Our target is the phage head-tail adaptor from Enterobacterales.

Target sequence: MRAGALRYRIKLYRPVISRDESGTEIVTVDYVTTVWAKAEALSHRKIRTADQQPVIEVQQFTVRPRADITINWLVEHQGRFFTVRTVDRNRPDRAIITTEADVQHDRV

Starting nanobody, numbered sequentially along the chain: QLQLVESGGGLVQPGGSLRLSCAASGFTFSNHDMAWVRQPHGKGLEYIATIKASDGSTYYSDSVKGRFTISRDNAKNTLYLQMNSLKPEDTAMYYCARLLSGDRPIIPYKGQGTQVTVSS

Every structure here is computed rather than measured, so take each effect on binding as a prediction.

## Variant 1: P108L

We begin with P108L, at a binder proline that rests against the target's Phe81. This variant is predicted to enhance affinity, and it becomes our working design.

Leucine keeps the Phe81 contact, and its longer hydrophobic side chain probably suits the aromatic ring better. Elsewhere, binder Arg104 gains a hydrogen bond to the backbone of target Asn72, while binder Arg98 leaves Phe81 and binder Ser101 loses a backbone hydrogen bond to target Asp102.

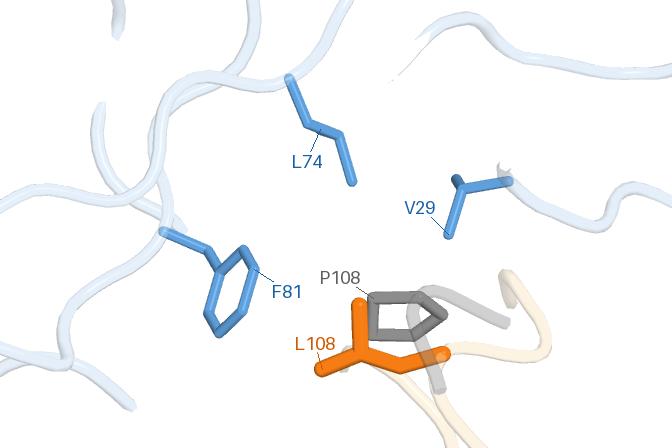
P108L beside target Val29, Leu74 and Phe81, with the old side chain gray, the new one orange and target residues blue. Dashes in these pictures mark polar contacts in a single prediction; the text counts only contacts that most of the models share.

## Variant 2: I107L

Next door, I107L changes an isoleucine that touches target Thr28 and pairs backbone to backbone with target Val27. With I107L, the binder is expected to bind far less tightly.

Both interactions survive, so the contacts don't explain the drop. One possibility is that isoleucine, which branches close to the backbone, better supports the extended shape needed for strand pairing.

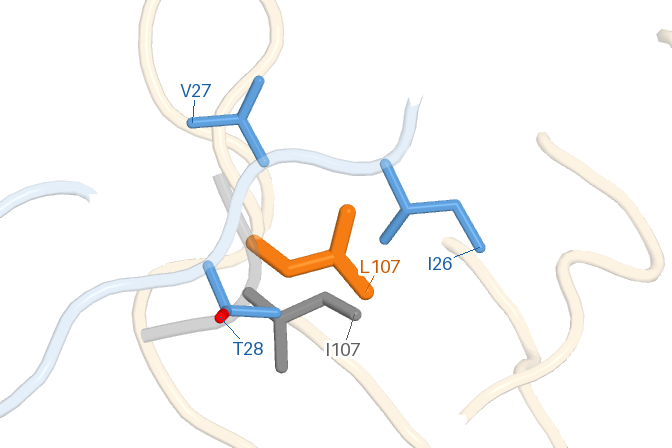
I107L with target Ile26, Val27 and Thr28.

## Variant 3: R104H

Now take R104H. The arginine lies against target Asn72 and hydrogen-bonds to its backbone. By prediction, this mutant should bind about as well as the working design.

Histidine finds no lasting partner, which suggests that the Asn72 interaction contributes little. We keep arginine.

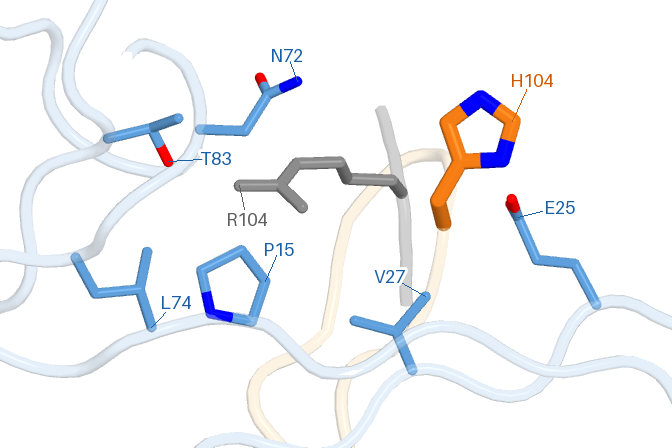
R104H with target Glu25, Val27, Asn72 and Leu74.

## Variant 4: I106F

I106F puts an aromatic ring where isoleucine meets target Val27 and Leu74. The variant is predicted to lower affinity.

Phenylalanine holds on to Val27 but trades Leu74 for target Val29. Binder Leu100 also loses target Asp102, and the Asn72 hydrogen bond goes. The rigid ring may fit this hydrophobic patch less well than the compact isoleucine.

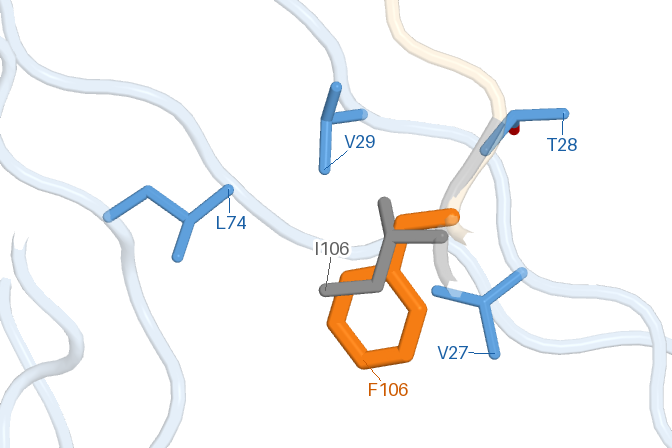
I106F with target Val27, Thr28, Val29 and Leu74.

## Variant 5: S101N

S101N replaces a serine that sits against target Gln104. With this mutation, the binder is expected to bind more tightly, so we carry it forward alongside P108L.

Asparagine contacts target His105 instead, and its longer polar side chain plausibly suits that loop. Binder His32 gains a hydrogen bond to the backbone of target Arg107, and binder Leu108 and Tyr109 pick up target Val29 and Phe81, respectively. Binder Leu100 leaves target Phe81 and Asp102, and the Asn72 hydrogen bond is lost. The benefit may therefore involve several positions.

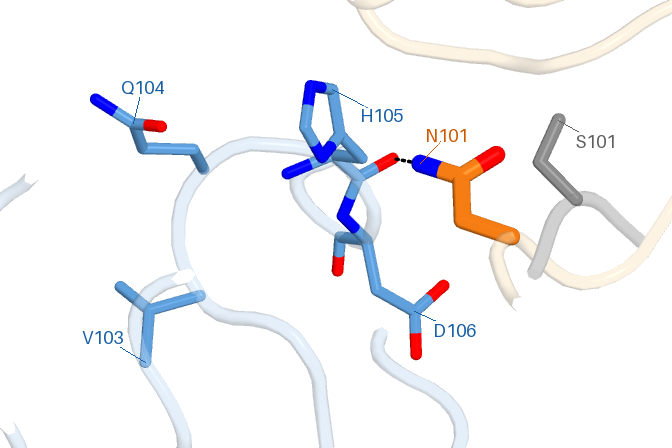
S101N with target Val103, Gln104, His105 and Asp106.

## Variant 6: N31F

Over in the nanobody's first binding loop, N31F changes an asparagine that touches target Arg107. The mutant is predicted to bind much as the working design does.

Phenylalanine reaches both Arg107 and target Val108, while binder His32 loses its hydrogen bond. These changes may cancel, or neither may matter much. Asn31 stays.

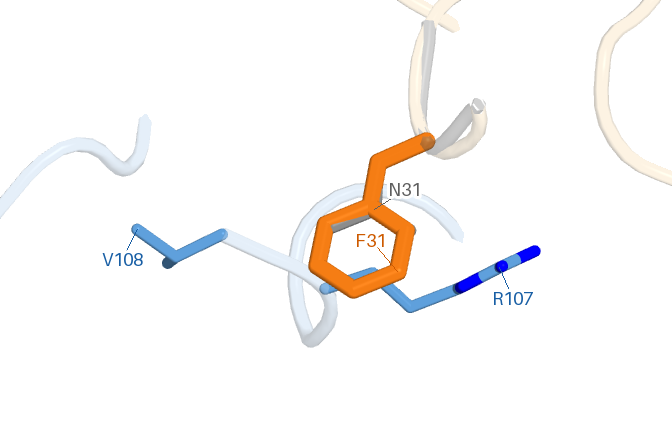
N31F with target Arg107 and Val108, the old binder superimposed on the new pose.

## Variant 7: N31I/L108D

N31I/L108D changes that same asparagine beside target Arg107, together with the leucine that contacts target Val29 and Phe81. This variant is predicted to lower affinity sharply.

The binder can't be placed reliably, so we have no new contacts to read. Putting a charge against a hydrophobic patch is a likely cost, but we can't separate the two mutations.

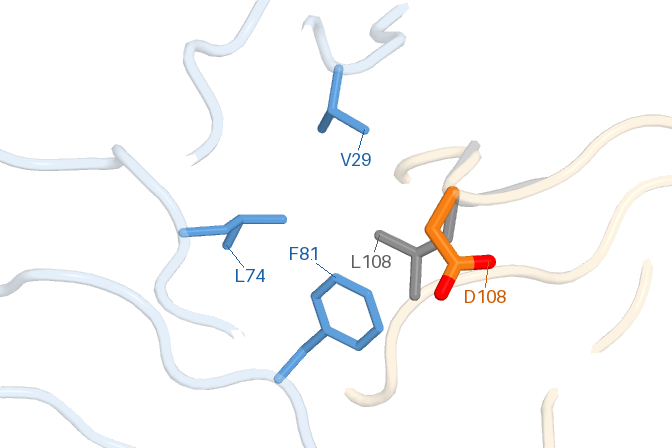
L108D with target Val29, Leu74 and Phe81, the variant superimposed on the earlier design's pose.

## Variant 8: S54D/Y109V

In S54D/Y109V, the serine has no regular target partner, and the tyrosine leans on target Phe81. With this pair, the binder is expected to bind far less tightly.

Aspartate only grazes target His105, and valine makes no consistent contact. Binder Ala53 and Leu100 gain contacts, but binder Leu108 loses target Val29, and the His32 hydrogen bond goes. Removing the aromatic ring is a plausible cause, although neither mutation is tested alone.

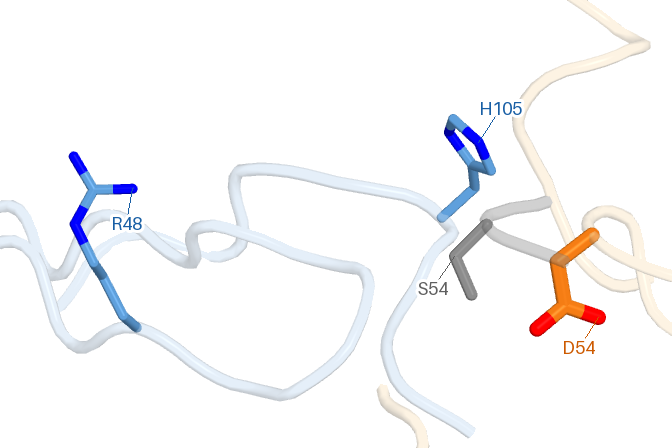
S54D with target Arg48 and His105.

## Variant 9: Y109W

What about a larger ring? Y109W replaces the same tyrosine at target Phe81. By prediction, the mutant should bind much less avidly than the working design.

Tryptophan hardly reaches Phe81, the binder shifts on the target, and its His32 hydrogen bond is lost. Being aromatic is apparently not enough here; size and shape probably matter too.

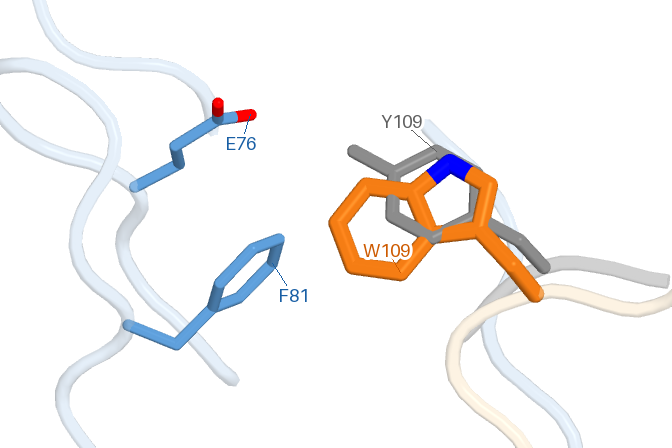
Y109W with target Glu76 and Phe81.

## Variant 10: N101P

N101P replaces the asparagine that rests against target His105. The computed effect is a large loss of affinity.

Proline contacts target Asp102 instead, and binder His32 again loses its hydrogen bond. Proline restricts the backbone and has no side-chain amide, and either feature could spoil the fit with His105.

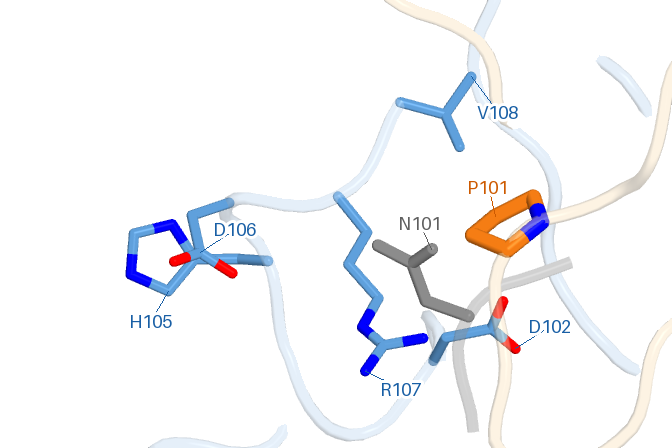
N101P with target Asp102, His105, Asp106 and Arg107.

## Variant 11: L108V

L108V shortens the leucine that spans target Val29 and Phe81. With valine there, the binder is expected to bind less tightly.

Valine keeps only Phe81. Binder Leu100 and Asn101 gain interactions with target Asp102, but binder Leu45 leaves target Ile26 and the His32 hydrogen bond disappears. Valine seems to offer suitable chemistry with too little reach.

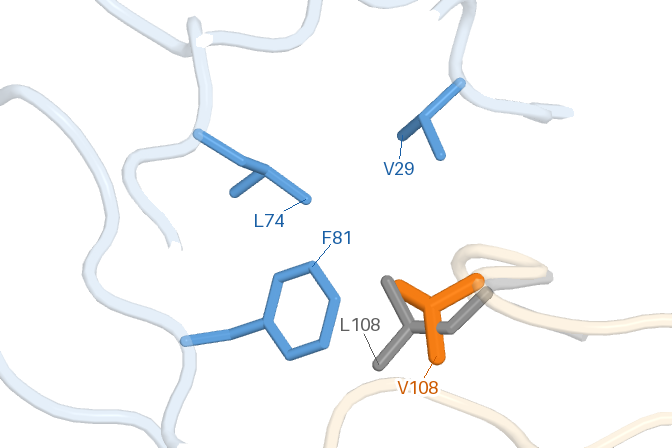
L108V with target Val29, Leu74 and Phe81.

## Variant 12: N101G

N101G removes the side chain that meets target His105. This mutant is predicted to bind less avidly than the working design.

Glycine just brushes target Asp102 and His105. Binder Leu100 regains target Phe81 and Asp102, but binder His32, Leu108 and Tyr109 lose the contacts that arrived with asparagine. That supports the idea that asparagine helps seat the wider interface.

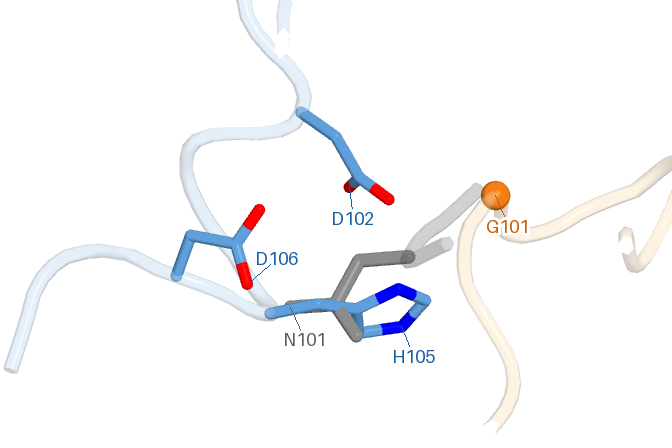
N101G with target Asp102, His105 and Asp106.

## Variant 13: L108H

L108H brings a polar ring to the leucine's place against target Val29 and Phe81. The variant is predicted to reduce affinity greatly.

Histidine retains Phe81 but loses Val29, and the binder's His32 hydrogen bond goes. Valine loses these too at a smaller cost, so histidine's polarity or flat shape probably adds a penalty.

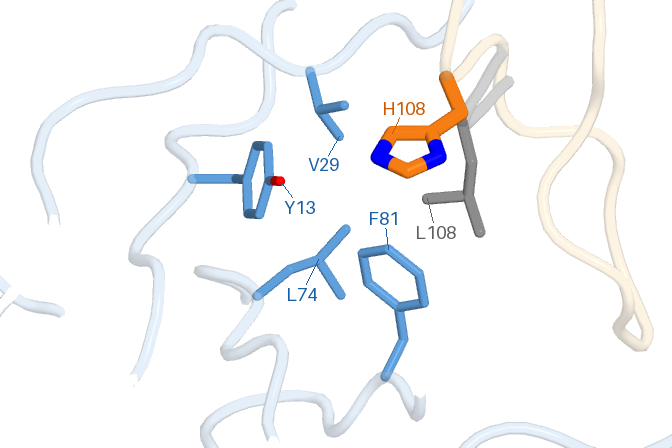
L108H with target Tyr13, Val29, Leu74 and Phe81.

## Variant 14: N101R

N101R swaps the asparagine at target His105 for a long, positively charged side chain. With N101R, we expect much weaker binding.

Arginine only skims target Asp102, Val103 and Gln104, and the binder moves. Its Leu100 regains target Phe81 and Asp102, while its Tyr109 loses Phe81 and its His32 loses the hydrogen bond. Arginine may be too long to sit where asparagine does, even with an acidic residue nearby.

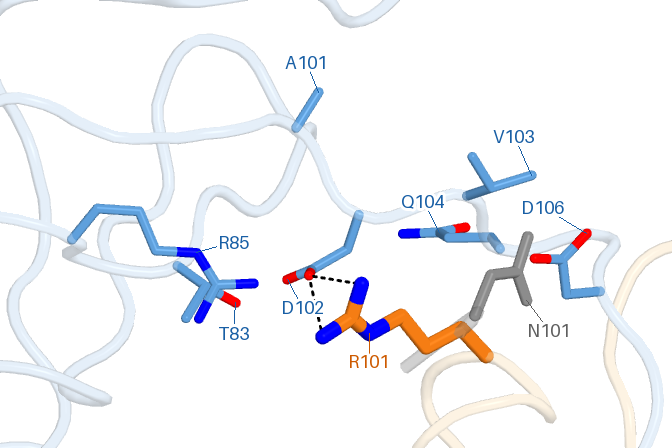
N101R with target Arg85, Asp102, Val103, Gln104 and Asp106.

## Variant 15: S54D/P105I

S54D/P105I changes a serine with no stable target contact and a proline that only just reaches target Val27. By prediction, this mutant should bind more avidly than the working design, and we carry both mutations forward.

Aspartate again grazes target His105, while isoleucine forms a backbone-to-backbone hydrogen bond with Val27. Binder Tyr47 gains a backbone hydrogen bond to target Asp20 and a contact with target Thr24. A close approach of like charges, binder Glu46 and target Asp20, is relieved, though binder Leu45 and Leu108 lose target Ile26 and Val29, respectively.

Replacing proline frees the backbone and supplies an amide hydrogen, so better strand pairing is a reasonable explanation. Still, no variant isolates either mutation.

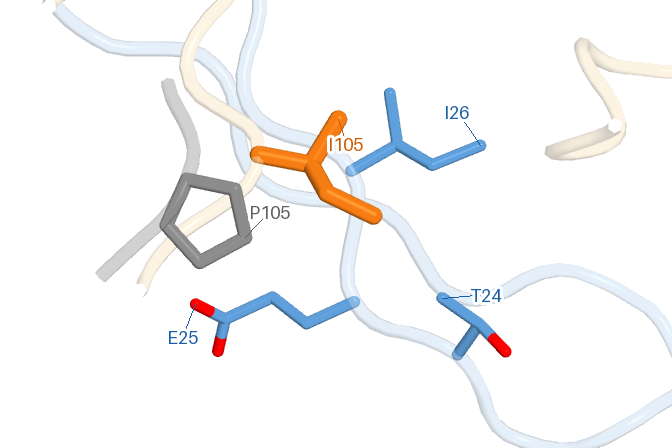
P105I with target Thr24, Glu25 and Ile26.

## Variant 16: N101P

We try N101P in this new setting, where the asparagine both touches target His105 and hydrogen-bonds to its backbone. The variant is predicted to lower affinity.

Proline contacts target Val103 instead. Binder Leu45 and Ile105 pick up target Ile26, and binder Leu100 picks up target Phe81, but these apparently don't make up for leaving His105. We keep asparagine.

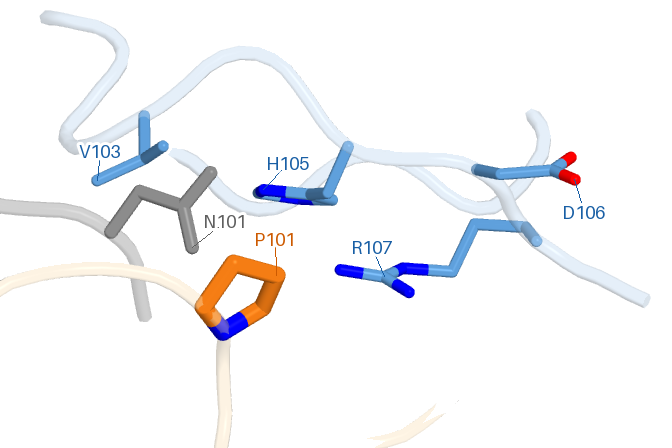
N101P with target Val103, His105, Asp106 and Arg107.

## What this target wants

Our best design is S54D/S101N/P105I/P108L. It is predicted to bind far better than the starting nanobody, and its interface is modelled with confidence.

Final sequence: QLQLVESGGGLVQPGGSLRLSCAASGFTFSNHDMAWVRQPHGKGLEYIATIKADDGSTYYSDSVKGRFTISRDNAKNTLYLQMNSLKPEDTAMYYCARLLNGDRIIILYKGQGTQVTVSS

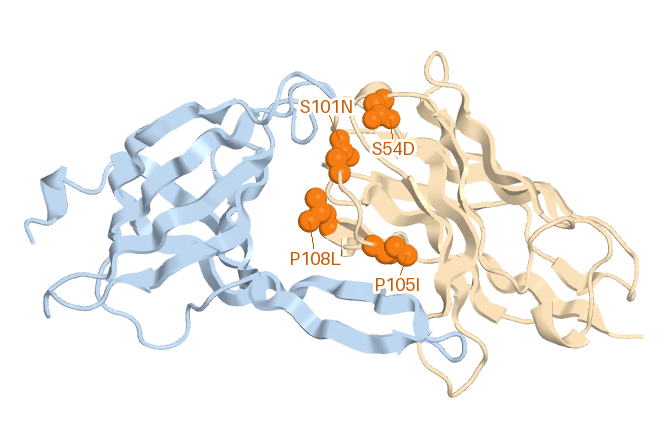
The final complex, with the target pale blue, the binder pale orange and the side chains that differ from the start as orange spheres.

The predictions favor a binder that pairs with the target's strand at Val27, through the backbones of binder positions 105 and 107. Isoleucine is favored over leucine at 107 and over phenylalanine at 106. Isoleucine also suits 105, though that evidence comes only in combination with S54D.

At target Phe81, the predictions favor a hydrophobic leucine at binder position 108 over proline, the shorter valine or the polar histidine, and a charge there looks risky. Tyrosine is worth keeping at 109, even though it isn't among the final design's main contacts. At target His105, they favor the modest, neutral amide of binder Asn101 over serine, glycine, proline or arginine.

Around this core, binder Tyr47 meets target Asp20, Thr24 and Ile26, and binder Lys43 and Arg104 form salt bridges with target Glu21 and Glu25, though the value of these contacts is untested. Binder positions 31 and 104 each tolerate the single mutation tried. Overall, the predictions favor preserving the strand pairing and matching side-chain size closely, while avoiding extra bulk at 106 and 109.